A glutamate at the very end of a helix marked this site on a universal stress protein from Planococcaceae. An acidic loop followed it, and a neighbouring strand offered exposed backbone and a methionine. The binder was a nanobody, numbered here sequentially along its chain. All structures and binding effects came from computation, with no measurement behind them.

Target sequence: MYKKILVAVDGSENSKRAGKHAAHLAAISKDTEVTVVYVSDFDEDSQEKVHDGGQLEFELSRKKKMQSIREQLELNETFYKIEVMHGRPAPVIIEMANEGEFDLVVIGSRGLNPVSKILLGGVSQKVVNHSHCPVLVVK

Starting nanobody: QVQLQESGGGLVQAGGSLRLSCKASGINVNRYFMTWYRQAPGKERELVALISSKGVIATVDSVKGRFTISRDNVQNTVYLEMNNLKPEDTAVYYCNAQGGRRRADYWGQGTQVTVSS

The predicted pose of the binder on its target:
Amino acid sequence: MYKKILVAVDGSENSKRAGKHAAHLAAISKDTEVTVVYVSDFDEDSQEKVHDGGQLEFELSRKKKMQSIREQLELNETFYKIEVMHGRPAPVIIEMANEGEFDLVVIGSRGLNPVSKILLGGVSQKVVNHSHCPVLVVK
Amino acid sequence: QVQLQESGGGLVQAGGSLRLSCKASGINVNRYFMTWYRQAPGKERELVALISSKGVIATVDSVKGRFTISRDNVQNTVYLEMNNLKPEDTAVYYCNAQGGRRRADYWGQGTQVTVSS
């Protein structure tokens, strides 16, 4: 059974579904802890810096993106942490998974168009290719 | 034996700067996942910044643009440069080293940072 689950979210619908699956997996055992990570990159940071009062609004926006997984984890009484981080998303997720002692990574696939649903987004593809632990990709 | 020793904490006025050091012995910091955590009174310990063995860096949102993690492999030391300090940054700051497959987990004793308003 998984002891430490890393859930990478980006606010997409795929990542919200990934969060729900991770919460279900964590509910199987009381010994499971979940780290939810949102990694904002340089482009997202630049876009949000232009707003007056932007730091607080920026933080609130990211926390709202994680609301569904937070609510599910609390209902299940799962030990969890939410980490909002700045860095390069794929490298950070990969290094946390591999060196941070995680047993499973859960991440949404970023579909391009409905016609190409089998394609992984750039972050999810890199995580699958370089993670040493199992990766659950949620469509 | 492995030791992590933090230093550089102290009392500083809001808007000020501090540089924390985590000097390691018994391990090479360039082979470990190095993290700064902090713990304010009555609060849970929280992650602040990390640097992986491959040099991948991330910081938490609350310190973005104010804190910088770095590593000096010759001095075997990890740094946390803290600028524009705020009263909410008041905490004990801990250095942590995690090693891959052995799941080693080493902690320093912590250094107090107090930011007065």
């Amino acid at each position: 059974m998984y002891k430490k689950i890393l859930v990478a979210v980006d606010g997409s619908e795929n990542s919200k579904r990934a969060g729900k699956h991770a919460a279900h997996l964590a509910a199987i055992s009381k010994d499971t802890e979940v780290t939810v990570v949102y990694v904002s990159d340089f482009d997202e940071d630049s876009q949000e810096k232009v707003h007056d009062g932007g730091q607080l609004e920026f933080e609130l926006s990211r926390k709202k993106k994680m609301q569904s997984i937070r609510e599910q984890l609390e209902l299940n009484e799962t030990f969890y942490k939410i980490e909002v981080m700045h860095g390069r998303p794929a490298p950070v997720i990969i290094e946390m998974a591999n060196e941070g002692e995680f047993d499973l990574v859960v991440i949404g696939s970023r579909g391009l168009n409905p016609v190409s649903k089998i394609l992984l987004g750039g972050v999810s593809q890199k995580v699958v290719n370089h993670s040493h632990c199992p990766v659950l990709v949620v469509k | 034996q492995v030791q992590l020793q933090e230093s550089g904490g102290g009392l500083v006025q809001a808007g000020g700067s501090l540089r924390l050091s985590c000097k390691a012995s018994g391990i090479n910091v360039n082979r470990y996942f190095m993290t700064w955590y902090r713990q304010a009174p009555g609060k849970e310990r929280e992650l602040v910044a990390l640097i992986s063995s491959k040099g991948v860096i991330a910081t938490v949102d609350s310190v973005k643009g104010r804190f910088t993690i770095s590593r000096d492999n010759v001095q075997n030391t990890v740094y946390l440069e803290m600028n524009n300090l705020k009263p909410e940054d008041t905490a004990v700051y801990y250095c942590n080293a995690q090693g891959g497959r052995r799941r080693a987990d080493y902690w320093g004793q912590g250094t107090q940072v107090t930011v007065s308003s």

That glutamate was the target's Glu99. In the starting model, the binder's Phe33 in CDR1 lay against it and the nearby Glu95 and Met96. CDR2 covered the same helix and reached Met85 and His86 on the target's strand, while Arg103 in CDR3 met the acidic loop. Every mutation below was made in the binder, and each candidate was compared with the parent, the best design up to that point.

The first candidate, F33R, was predicted to weaken binding greatly. The phenylalanine ring had rested on the target's Glu95, Met96 and Glu99, and with arginine no reliable binding arrangement emerged. A positive charge can look attractive beside glutamates, but their side chains also have nonpolar stems, which together with Met96 may have offered a surface better suited to hydrocarbon.

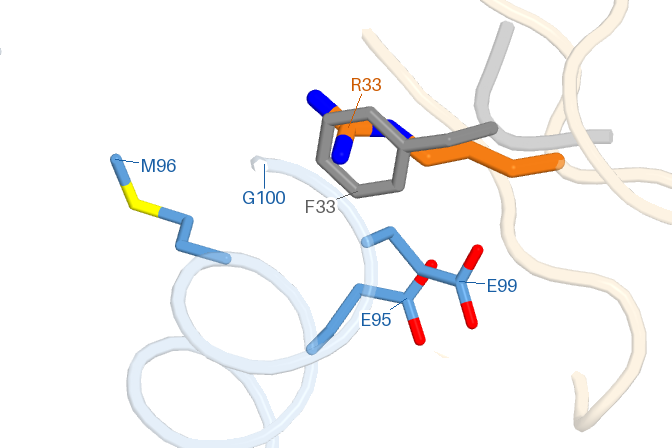
F33R beside the target's Glu95, Met96 and Glu99, with the old side chain in gray, the new one in orange and target residues in blue. These views use one predicted model apiece and draw its polar contacts as dashes; the text follows the consensus of the predictions, so the two can differ.

With Q98N in CDR3, predicted affinity was far lower. Gln98 had only grazed the target's Glu99, Gly100 and Glu101, and the asparagine variant could not be placed with confidence. Such slight contacts did not explain the loss, although shortening the side chain might have disturbed the support for CDR3.

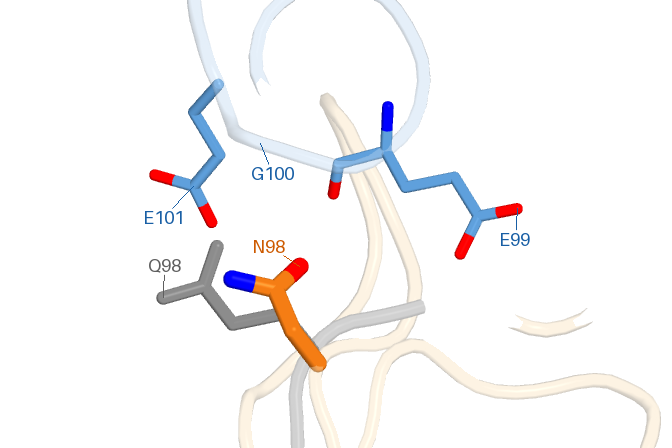
Q98N near the target's Glu99, Gly100 and Glu101.

F33E was expected to reduce affinity sharply. The ring's contacts with the helix gave way to an uncertain complex. This mutation would have put a carboxylate between the target's Glu95 and Glu99, so charge repulsion plausibly added to the loss of nonpolar surface.

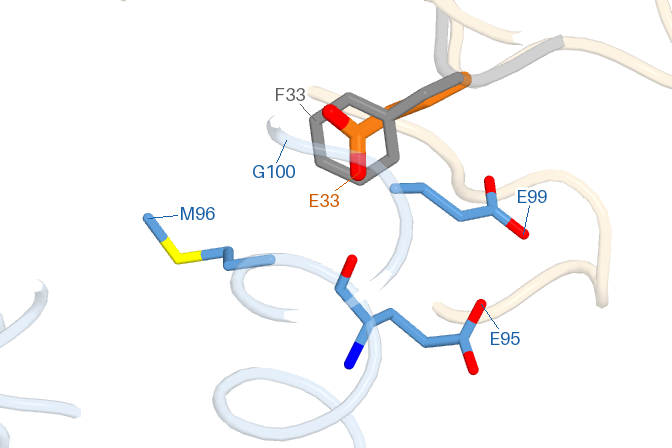
F33E laid onto the parent's pose, with the target's Glu95, Met96 and Glu99.

Predicted binding was also greatly reduced by Y32Q in CDR1. Tyr32 had made only marginal contact with the target's Glu99, yet the glutamine variant had no dependable fit. The contacts gave no reason, though the ring may have helped hold the binder's own loops in shape.

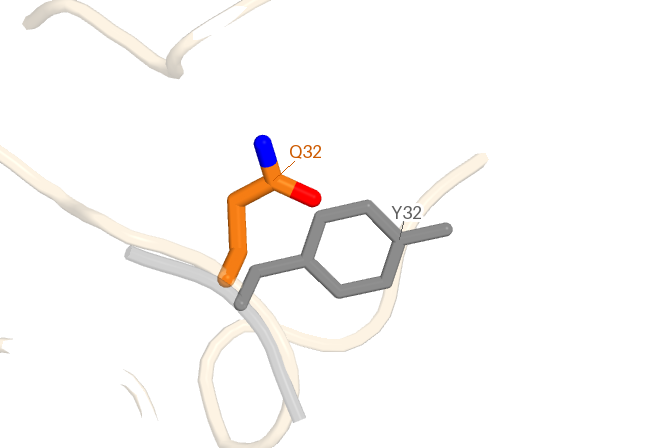
Y32Q, with no target residue close enough to be drawn.

F33L was predicted to strengthen binding. Leucine kept the contact with the target's Glu99 while giving up those with Glu95 and Met96, so the gain did not come from touching more of the target. A smaller, more flexible nonpolar side chain may have let the helix settle more comfortably against the binder. This candidate became the parent.

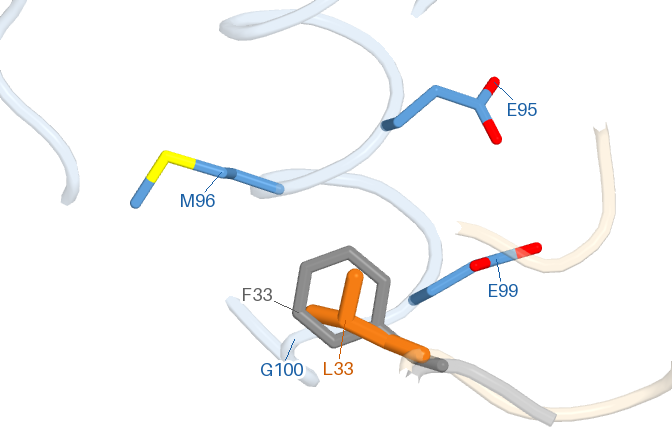
F33L with the target's Glu95, Met96 and Glu99.

A104L in CDR3 left predicted binding essentially unchanged. Alanine and leucine both just brushed the target's Glu101, suggesting that the added bulk found little to engage. Elsewhere, the binder's Asp61 no longer sat close to the like charge of the target's Glu59, with no evident benefit. The mutation was not kept.

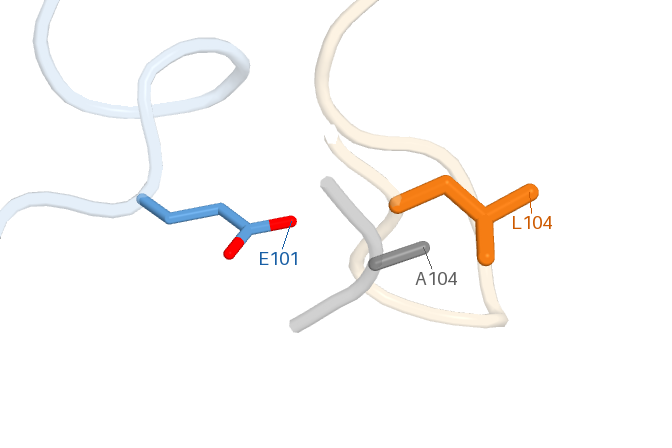
A104L near the target's Glu101.

For V56I+R103F, predicted affinity was much lower. Val56 in CDR2 had nestled against the target's Pro91, Val92 and Glu95. Arg103 had formed salt bridges with the target's Glu101 and Asp103 and a hydrogen bond to the Glu101 backbone. The double mutant yielded no trustworthy model of the complex. Isoleucine may have crowded the helix, or phenylalanine may have been a poor partner for the acidic loop, but the two effects could not be separated.

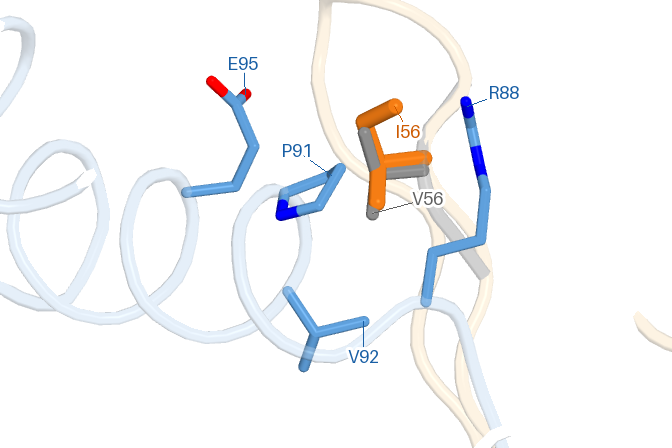
V56I with the target's Arg88, Pro91, Val92 and Glu95.

L33F+A104S was expected to reduce affinity. The restored ring again reached the target's Glu95 and Met96 as well as Glu99, while serine, like alanine, hardly met Glu101. The result agreed with the earlier preference for leucine over phenylalanine, although a contribution from serine could not be excluded.

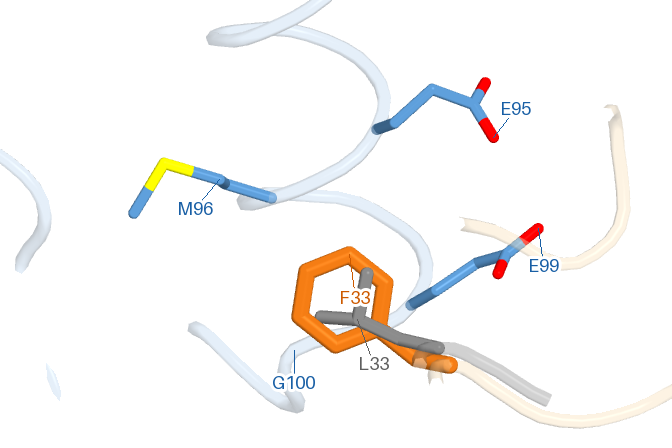
L33F with the target's Glu95, Met96 and Glu99.

G99E in CDR3 was predicted to weaken binding severely. The binder's Gly99 had skimmed the target's Glu99 and Glu101, and the new side chain kept only a faint contact with the former. Glycine permits backbone shapes that other residues resist, so the loop may have been strained, and an added negative charge near this acidic patch could have made matters worse.

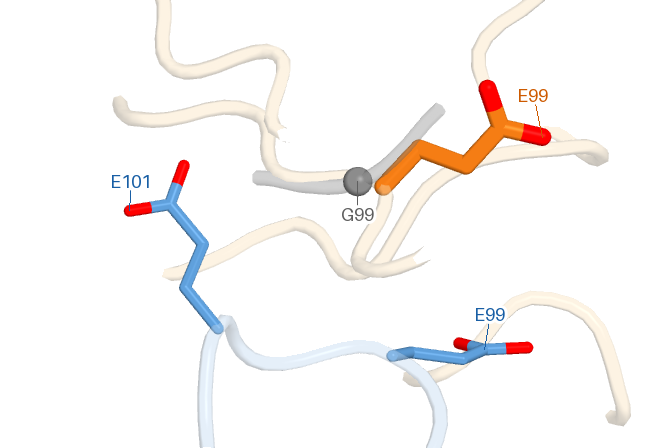
G99E in the binder, near the target's Glu99 and Glu101.

With L50I+S53P, both in CDR2, predicted binding was greatly reduced. Isoleucine retained leucine's contacts with the target's Met85 and Met96. Proline still touched the target's Glu99 but lost the hydrogen bonds that Ser53 had made to it, and the binder's Lys54 lost its salt bridge with Glu95. Proline has neither a hydroxyl nor a backbone NH to donate, which made it the likelier cause, though it was not tested alone.

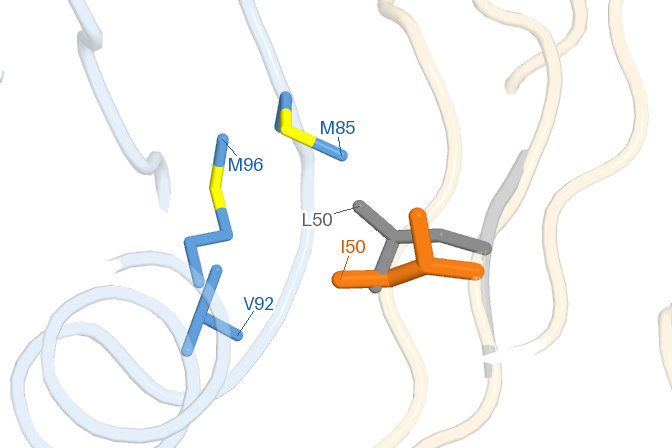
L50I with the target's Met85, Val92 and Met96.

Predicted affinity was far lower for L33V. Leucine had leaned on the target's Glu99, whereas the valine variant could not be positioned reliably. Being nonpolar was apparently not enough: valine is shorter and branches next to the backbone, so it may have failed to fill the space.

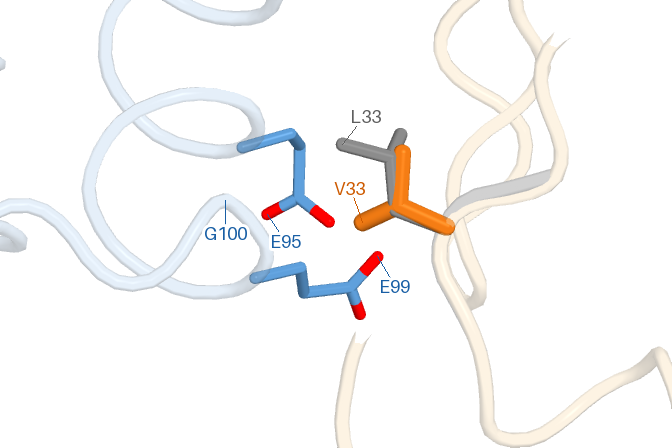
L33V laid onto the parent's pose, with the target's Glu95, Glu99 and Gly100.

R103K made no appreciable difference to predicted binding. Lysine stayed against the target's Glu101 but lacked arginine's salt bridges and its hydrogen bond to the target's backbone. The binder's Asp61 also lost both its salt bridge with the target's Arg62 and its unfavorable closeness to Glu59. Arginine's particular bonds therefore seemed dispensable, at least while the positive charge remained. The parent was retained.

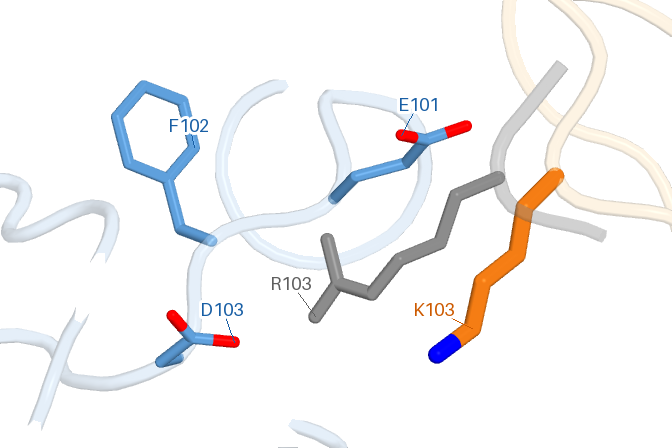
R103K with the target's Glu101, Phe102 and Asp103.

A104G+D105N in CDR3 was expected to enhance affinity. Glycine gave up alanine's fleeting contact with the target's Glu101. Asp105 had made no lasting contact, but Asn105 lay against Glu101 and hydrogen-bonded to it. The binder's Gly100 also gained a backbone-to-backbone hydrogen bond with the target's Glu99, and its Arg101 gained a salt bridge with the target's Asp103. Exchanging a negative charge for a hydrogen-bond donor suited the acidic loop, and glycine may have let CDR3 adjust, but the credit belonged to the pair. Both were carried forward with Leu33 in the new parent.

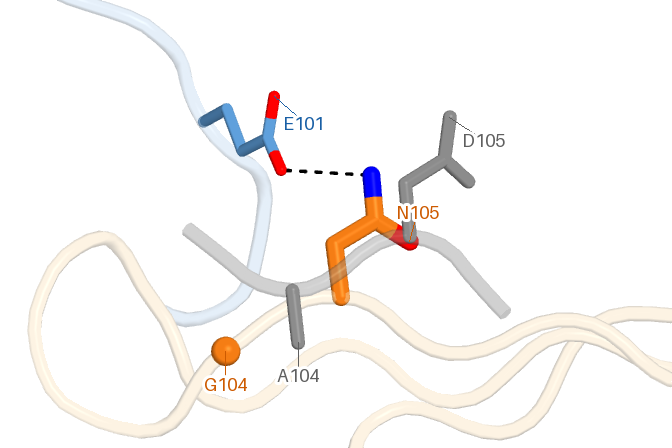
A104G+D105N near the target's Glu101.

Predicted binding was reduced for A58G+G99D. Ala58 in CDR2 had fitted against the target's Met85 and Val92, which glycine scarcely reached. Aspartate at the binder's position 99 made only a glancing contact with the target's Glu99, and the salt bridge from Arg101 to the target's Asp103 disappeared. Either the missing methyl group or the acidic replacement for glycine could have been responsible.

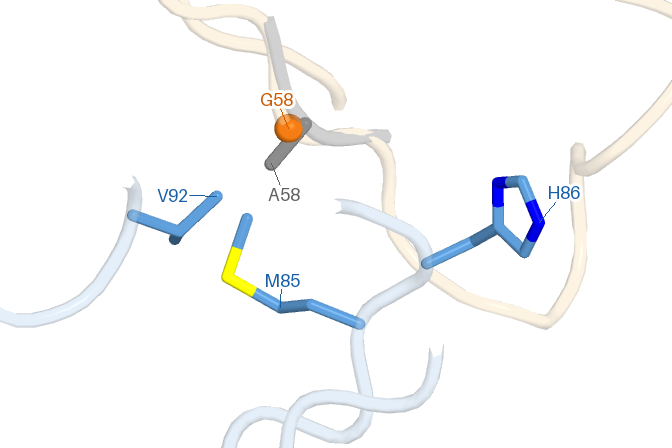
A58G with the target's Met85, His86 and Val92.

L33R+R101H was predicted to weaken binding drastically. In this parent, Leu33 both touched the target's Glu99 and made a backbone hydrogen bond to it, while Arg101 lay along Glu101 and paired with Asp103. No convincing complex was obtained for the mutant. Arginine at position 33 had already fared badly alone, so the cost of histidine, which is shorter and usually uncharged, remained unknown.

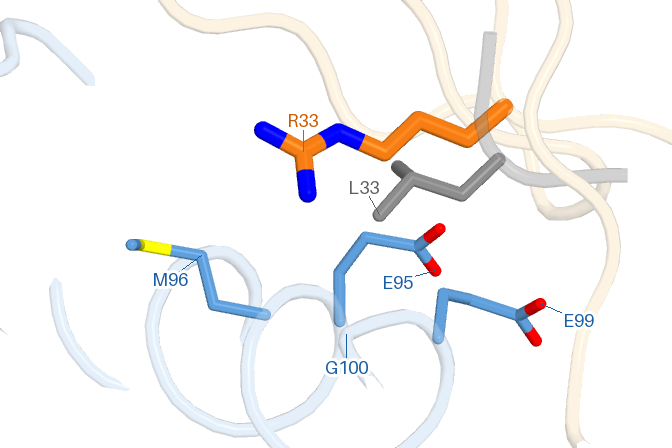
L33R with the target's Glu95, Met96 and Glu99.

With L33M, predicted affinity was about the same. Methionine preserved the contact and backbone hydrogen bond with the target's Glu99 and additionally reached Met96. This supported the idea that the position suited a flexible nonpolar side chain of moderate size, and again suggested that touching Met96 from here brought no advantage in itself. Leucine stayed.

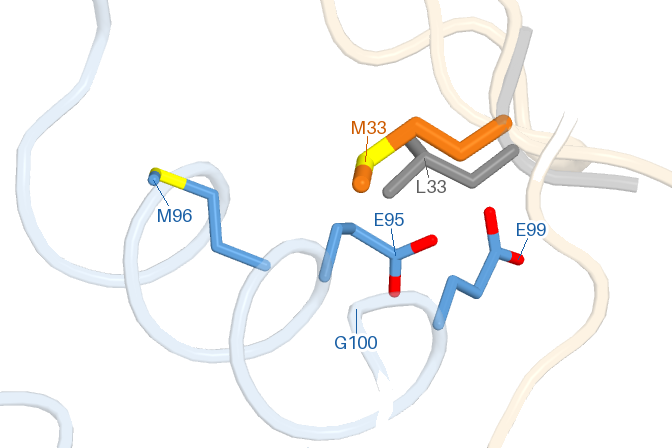
L33M with the target's Glu95, Met96 and Glu99.

T59H+G99L was expected to reduce affinity. Histidine in CDR2 kept the hydrogen bond between the backbone at position 59 and that of the target's His86. Leucine at the binder's position 99 had no stable contact, and the neighbouring Gly100 lost its backbone hydrogen bond with the target's Glu99. Since leucine is uncharged, this hinted that losing glycine was a problem in itself, although His59 may have shared the blame.

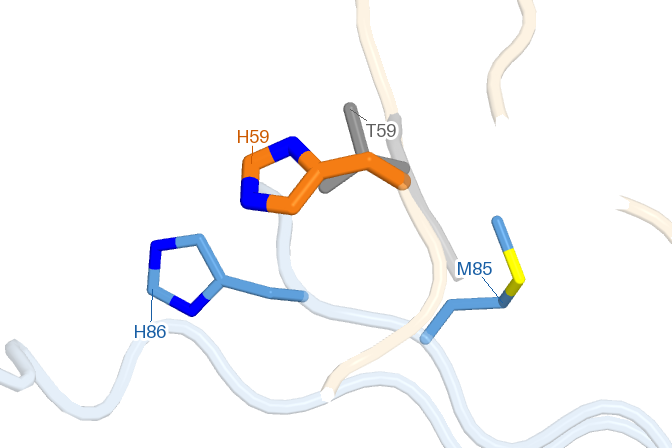
T59H with the target's Met85 and His86.

The best design overall carried F33L+A104G+D105N. Its predicted affinity was much higher than that of the starting nanobody, and its interface was modelled with confidence.

Final nanobody: QVQLQESGGGLVQAGGSLRLSCKASGINVNRYLMTWYRQAPGKERELVALISSKGVIATVDSVKGRFTISRDNVQNTVYLEMNNLKPEDTAVYYCNAQGGRRRGNYWGQGTQVTVSS

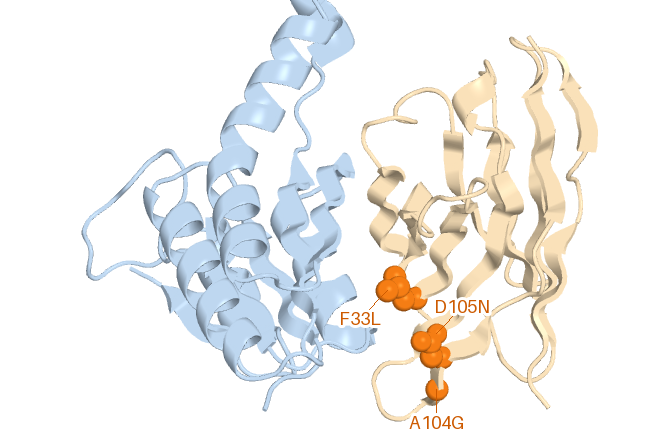
The final complex, with the target in pale blue, the binder in pale orange and the side chains that differ from the start as orange spheres.

Taken together, the predictions favored a binder that surrounded the target's Glu99, with leucine or methionine at position 33 and hydrogen bonds from Ser53 and the Gly100 backbone. The target's Glu95 was met by Ser52 and Lys54, and its nonpolar patch of Met85, Pro91, Val92 and Met96 by Leu47, Leu50, Val56 and Ala58. Thr59 and Asp61 bonded to the backbone of the target's strand. Most of these supporting positions were never varied alone, so their roles rested on the modelled contacts. Opposite the target's Glu101 and Asp103, the predictions favored positive or neutral hydrogen-bond donors, namely Arg101 and Asn105, the latter together with Gly104, while position 103 accepted arginine or lysine.

The predictions disfavored a charge or a short valine at position 33 and, less severely, phenylalanine there. They also argued against replacing the binder's Gly99 and, less certainly, against proline at position 53. Tyr32 and Gln98 looked best left in place, since changing either carried a large predicted cost despite their slight contact with the target.